# Designing a minibinder for a Pleomorphomonas chaperone domain protein

The target is a ubiquinol-cytochrome c chaperone domain-containing protein from Pleomorphomonas.

Target sequence: MVFGLFRQKASARVAPLYEGLMRASRQPAFYAGLGVADSVEGRLEMLMLHVGLAVHRLSREAAGRETARHLSEVFIDDMERSLREIGYDDSGLKRRLKKVVGAFYGRAEATAAALGSDRPAALADTLARNIYGGAADPRHVACLADYVRGFARRLDDTSVDELVAGALPSLMPSSIPAGEPAIPDLEP

Starting binder: MSERIRKALEFIPPNLDEELRRAVEKVKARGPEDVEDAYRILVDEGFDPEDIEVFIAFVRFFL

Predicted structure:
Amino acid sequence: MVFGLFRQKASARVAPLYEGLMRASRQPAFYAGLGVADSVEGRLEMLMLHVGLAVHRLSREAAGRETARHLSEVFIDDMERSLREIGYDDSGLKRRLKKVVGAFYGRAEATAAALGSDRPAALADTLARNIYGGAADPRHVACLADYVRGFARRLDDTSVDELVAGALPSLMPSSIPAGEPAIPDLEP
Amino acid sequence: MSERIRKALEFIPPNLDEELRRAVEKVKARGPEDVEDAYRILVDEGFDPEDIEVFIAFVRFFL
């Protein structure tokens, strides 16, 4: 009983931040304008991208360590809950959750490394692979890369105390108009 | 064990899978000097390659 109450309070402390990351990952422009698959898989990739960026930011400061741990915990709990809801049994759940957790850390590491890389295409290559499965309109990938750089920069400019309080930076992706063919518009 | 790996392990969420928690305990006990040592430790201890991959991804992310 006492242990359960403690866990509930720790969860409540990061809930505003996690909910904000979930809302950011569900912005319609990603799916309608940037060609991210509007599927369970595509939505998961976008959530992992946003949570990974936040965990990375928090982990760089001692004051953010506890929040980074709790945010990761909330993400894993949410994934376990989601998998149970779609009907995985206990052994299938463990296997699938392990793959999701591995994907989360692997993708988060790749994105953080790409953001720190001096190779111009590193982030675009990472996003094309992780978000789009390798077959992507280069304009969509470029727009998403600009968003990821901007979001990471705004996270860096937001204090740990503000993030803990749920003051997640607001940023909207640029988009390519829906319904237009994949032929690029004329540029000046 | 290297200070960077020790610090990375401080980010372990309490709800990790039992095998990943066991990997953490083995790595703490053996005290690797770097990620490659951690990898070799887990291979020597007979961990499933998939569990090793997840653990190494975790450590790399927090380095």

All structures and binding effects here are computed predictions, with no experiment behind them.

## 1. F61Y

Is predicted binding preserved, improved or reduced following F61Y in the binder? Sharply reduced compared with the baseline, the best design so far, which here is the starting binder.

F61, in the binder's fourth helix, nestles against target V55, H56, Y105, A108 and E109. With tyrosine, the binder has no reliable placement. The added hydroxyl may be hard to fit into this partly nonpolar site.

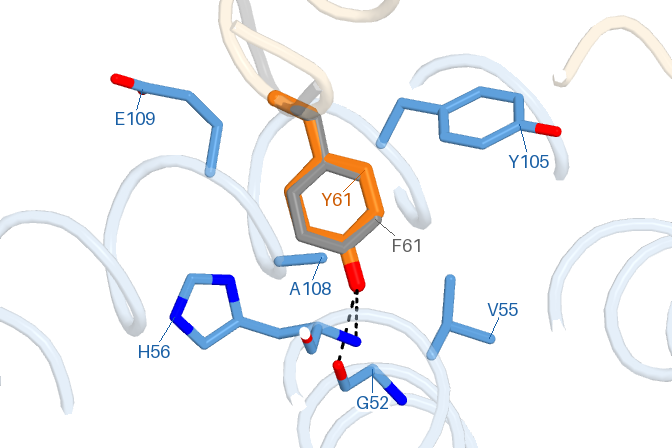
F61Y beside target V55, H56, Y105, A108 and E109, with the old side chain gray, the new one orange and target residues blue. Only one of the repeated predictions is pictured each time, with dashes for its possible hydrogen bonds; a bond that most other predictions lack is treated as absent in the text.

## 2. F58Y and R60N

Is modelled binding lower or higher after F58Y and R60N? Much lower.

In the binder's fourth helix, F58 rests on target Y105 and R60 on target E109. One change adds a hydroxyl and the other removes a positive charge beside an acid. The mutant's position becomes uncertain, and either could be responsible.

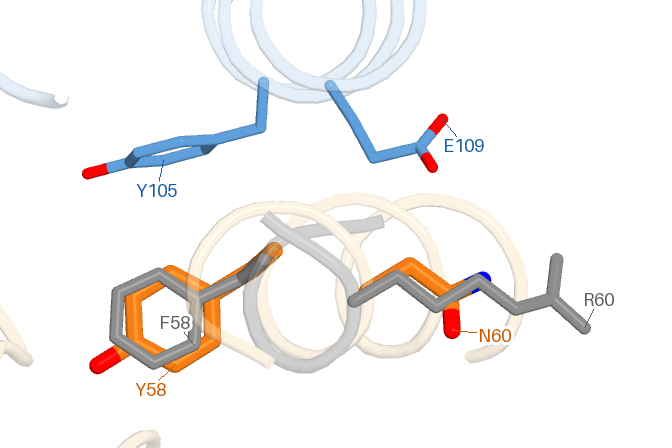
F58Y and R60N with target Y105 and E109.

## 3. P14R

Is the predicted interaction likely to be reinforced by P14R? Yes, and this mutant becomes the baseline.

P14, in the binder's loop, lies against target E73. Arginine instead makes a hydrogen bond to E73 through its backbone, which may matter because proline has no backbone NH to donate. The gain comes although R14 sits near the like charge of target R69. Neighboring binder P13 leaves target S72 and E73, and now rests on I76 and Y105.

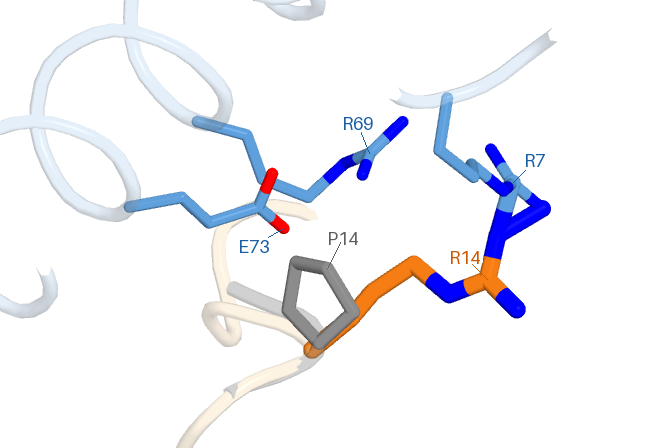
P14R with target R7, R69 and E73.

## 4. K7E

True or false: the K7E mutant is predicted to bind less tightly than the baseline. True, far less tightly.

Neither residue at this position in the binder's first helix holds a steady target contact. Binder E10, however, loses its salt bridge to target R65. Another negative charge one turn away may unsettle that pairing, an indirect explanation at best.

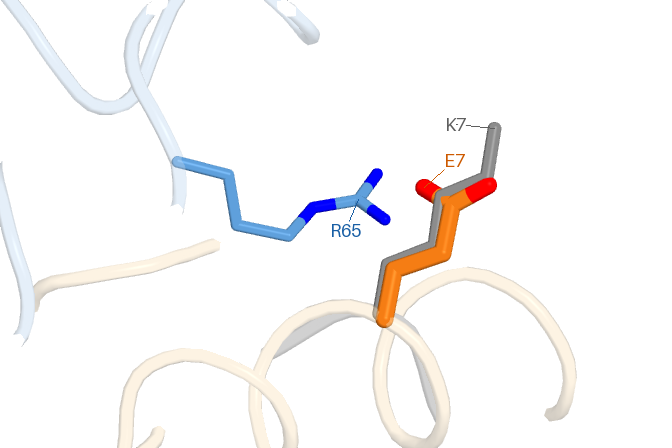
K7E with target R65.

## 5. R14Q and F58Y

Would you expect the mutant with R14Q and F58Y to bind less or more avidly than the baseline? Much less avidly, by prediction.

Binder Q14 keeps the backbone hydrogen bond to target E73 and removes the like charge near R69, while binder Y58 still lies on target Y105. These contacts do not explain the drop. F58Y has now appeared in two weaker mutants, but never alone.

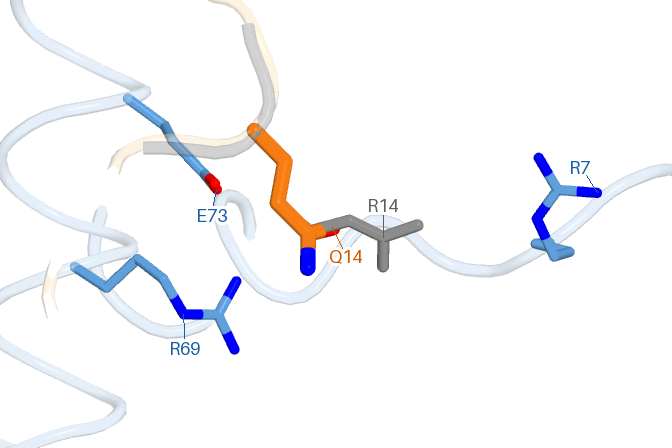
R14Q with target R7, R69 and E73.

## 6. F62L

Is computed binding worse or better with F62L? Far worse.

F62, at the end of the binder's fourth helix, covers target V55, S59 and Y105, whereas leucine only grazes S59. Binder F11 also loses target S59 and A68, and binder E10 its salt bridge to R65. The broad ring probably both fills this site and supports the first helix.

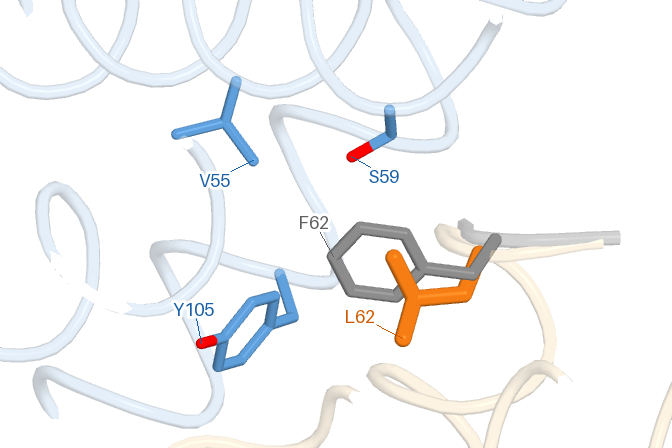
F62L with target V55, S59 and Y105.

## 7. F11N

Does F11N preserve, improve or reduce predicted binding? It reduces it greatly.

F11, in the binder's first helix, presses on target S59, R65 and A68. Asparagine just brushes R65 and R69, and binder E10 again loses its salt bridge. A short polar side chain seems unable to replace that nonpolar surface.

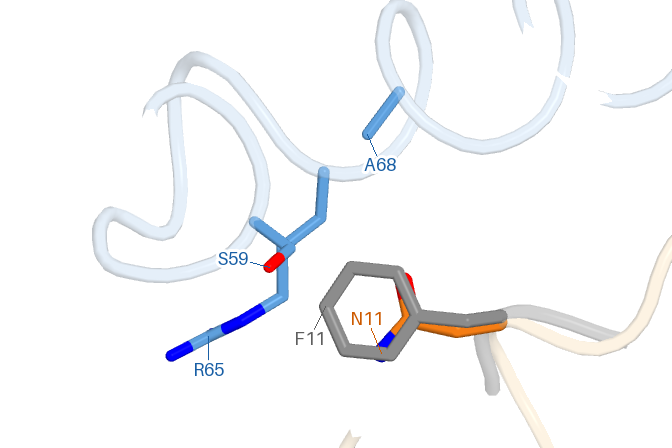
F11N with target S59, R65 and A68.

## 8. K7W and L16M

Is modelled binding lower or higher after K7W and L16M? Neither; it is essentially the same, and the baseline stays.

Binder W7 reaches the target where lysine did not, hydrogen bonding to the S59 backbone and lying against E61 and A62. In the binder's loop, M16 settles onto target I76 and V101, which leucine only skimmed. The added contacts bring no net gain, but position 7 apparently does not require a positive charge.

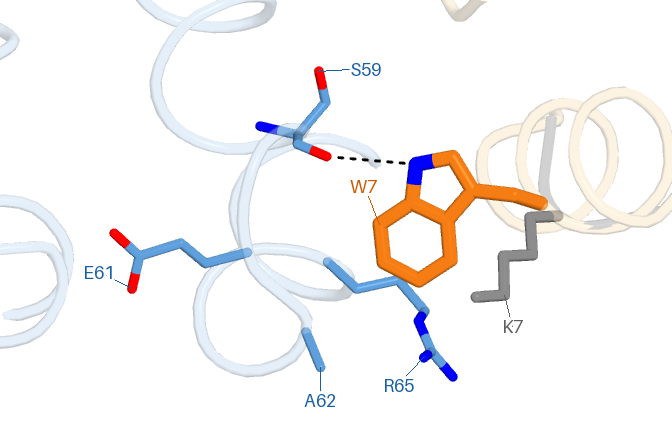
K7W with target S59, E61, A62 and R65.

## 9. P13I and L16F

Are P13I and L16F likely to reinforce the predicted interaction? No, they likely undermine it severely.

In the binder's loop, P13 sits on target I76 and Y105, and L16 lightly meets I76 and V101. The mutant finds no dependable binding arrangement. Losing proline's rigidity or crowding in a ring could each be the cause.

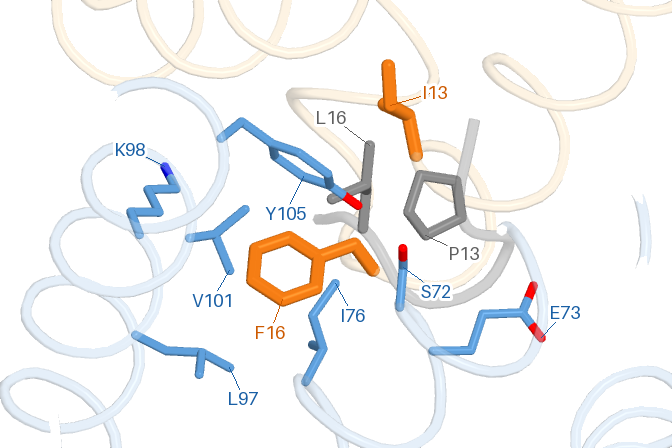
P13I and L16F with target I76, L97, V101 and Y105.

## 10. R60F

True or false: the R60F mutant is predicted to bind less tightly than the baseline. True, by a wide margin.

Binder R60 lies along target E109, which phenylalanine scarcely reaches. A long, positive side chain plausibly suits this acidic neighbor better than a ring, although no salt bridge is seen.

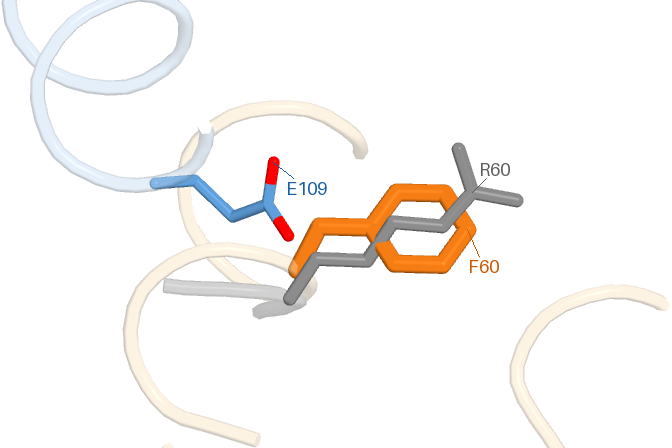
R60F with target E109.

## 11. A57Y and F61W

Is the mutant with A57Y and F61W expected to bind less or more avidly than the baseline? Far less avidly.

In the binder's fourth helix, A57 touches target Y105, while Y57 instead contacts G102 and hydrogen bonds to its backbone. Binder W61 keeps target Y105 and E109 but loses V55, H56 and A108.

Elsewhere, binder L16 gains packing on target I76 and L97, and binder E10 trades its R65 salt bridge for a backbone hydrogen bond to R69. Binder F11 and E50 lose packing on target A68 and K98, respectively. The extra bulk may displace the helix, though the two changes cannot be separated.

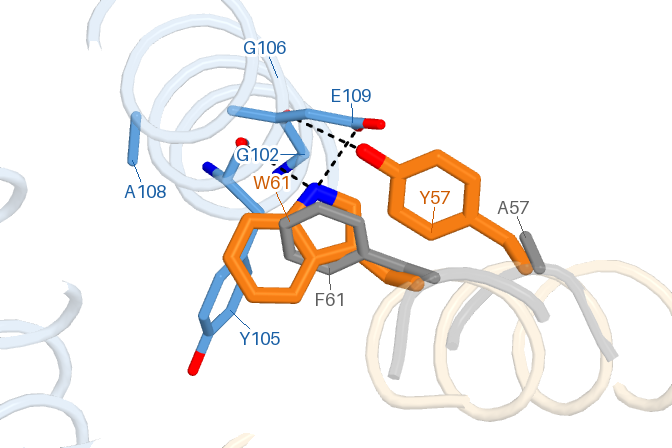
A57Y and F61W with target G102, Y105, A108 and E109, the old binder laid onto the new pose.

## 12. P13G

Is computed binding worse or better with P13G? Much worse.

Glycine removes the ring that binder P13 sets against target I76 and Y105, and the complex no longer takes a trustworthy shape. Since P13I also removed proline, the loop may depend on its stiffness as well as its packing.

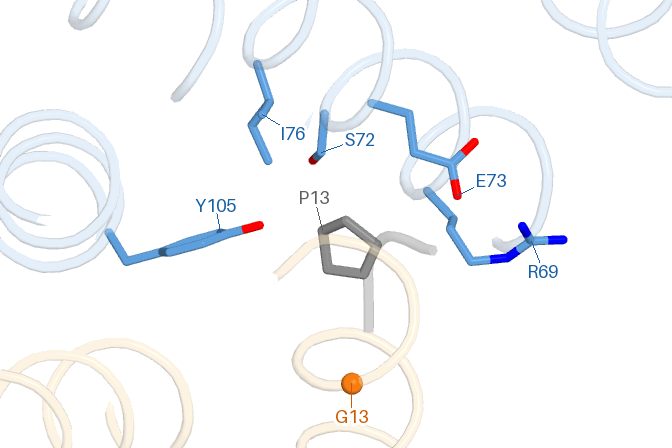
P13G with target S72, E73, I76 and Y105, the mutant laid onto the earlier pose.

## 13. R14F and L16H

Is predicted binding preserved, improved or reduced following R14F and L16H? Strongly reduced.

Binder R14 bonds through its backbone to target E73, and binder L16 skims target I76 and V101. The mutant cannot be placed with confidence. A nonpolar ring among charges and a polar ring beside nonpolar residues are both plausible mismatches.

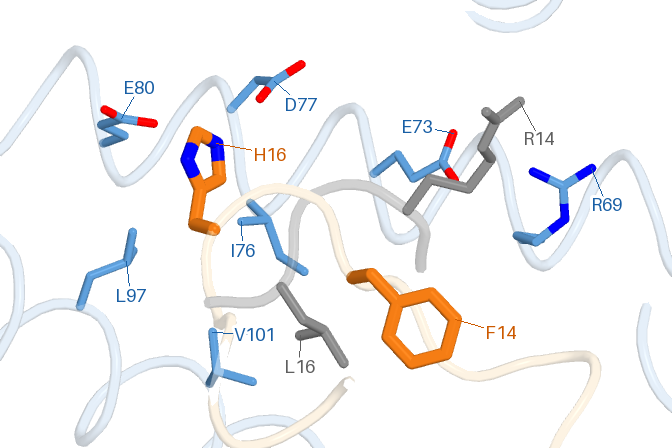
R14F and L16H with target R69, E73, I76 and V101, the mutant laid onto the earlier pose.

## 14. I12V and F58I

Is modelled binding lower or higher after I12V and F58I? Higher, and both changes enter the baseline.

In the binder's loop, I12 grazes target R69 and E73, and V12 only R69. Binder I58 keeps phenylalanine's contact with target Y105, so that contact needs no ring. Binder L16 gains target L97, binder V54 moves from G102 to K98, and binder E50 and A57 lose packing on K98 and Y105, respectively. Smaller side chains may let the binder settle differently, but neither change earns the credit alone.

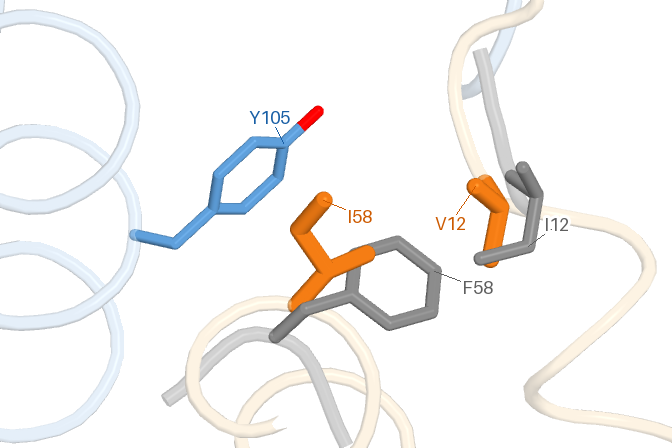
I12V and F58I with target Y105.

## 15. F11M and D17P

Is the predicted interaction likely to be reinforced by F11M and D17P? Yes, and both are carried forward.

Binder M11 keeps target S59 and R65 while giving up A68, so a long nonpolar chain seems able to replace the ring. In the binder's loop, D17 touches target K94 and forms a salt bridge with K98. P17 instead lies against K94, L97 and K98, and E19 in the binder's second helix now forms salt bridges with both lysines.

Binder V54 moves from target K98 to V101, and binder L16 loses L97. Proline may stiffen the loop and position E19, though its effect is not isolated.

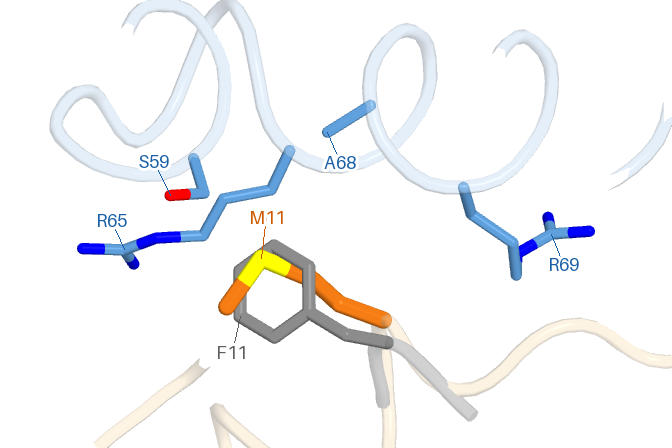
F11M with target S59, R65, A68 and R69.

## What the target wants

The best design carries F11M, I12V, P14R, D17P and F58I, and is predicted to bind far better than the starting binder.

Final binder: MSERIRKALEMVPRNLPEELRRAVEKVKARGPEDVEDAYRILVDEGFDPEDIEVFIAIVRFFL

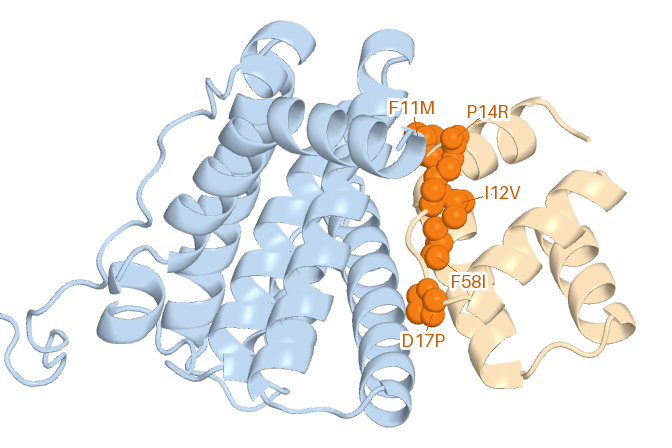
The final complex, target pale blue and binder pale orange, with side chains that differ from the start as orange spheres.

The predictions favor a nonpolar face on the binder's fourth helix. Phenylalanines at 61 and 62 cover the site around target V55 and Y105, while V54 and I58 meet target V101. Binder position 11 suits a sizable nonpolar side chain against target S59 and R65, and position 60 does better with arginine than phenylalanine.

In the binder's loop, they favor proline at 13 against target I76 and Y105, and arginine at 14 with its backbone bonded to E73. Binder N15, never varied, hydrogen bonds to target E73 and D77. Around target K94 and K98, the best model places binder P17 for packing and the acidic E19 and D51 for salt bridges.

The predictions argue against tyrosine at binder position 61, leucine at 62, asparagine at 11, glycine at 13 and glutamate at 7. Tyrosine at 57 or 58, tryptophan at 61 and rings at 14 or 16 also warrant caution, although each appears only alongside another change.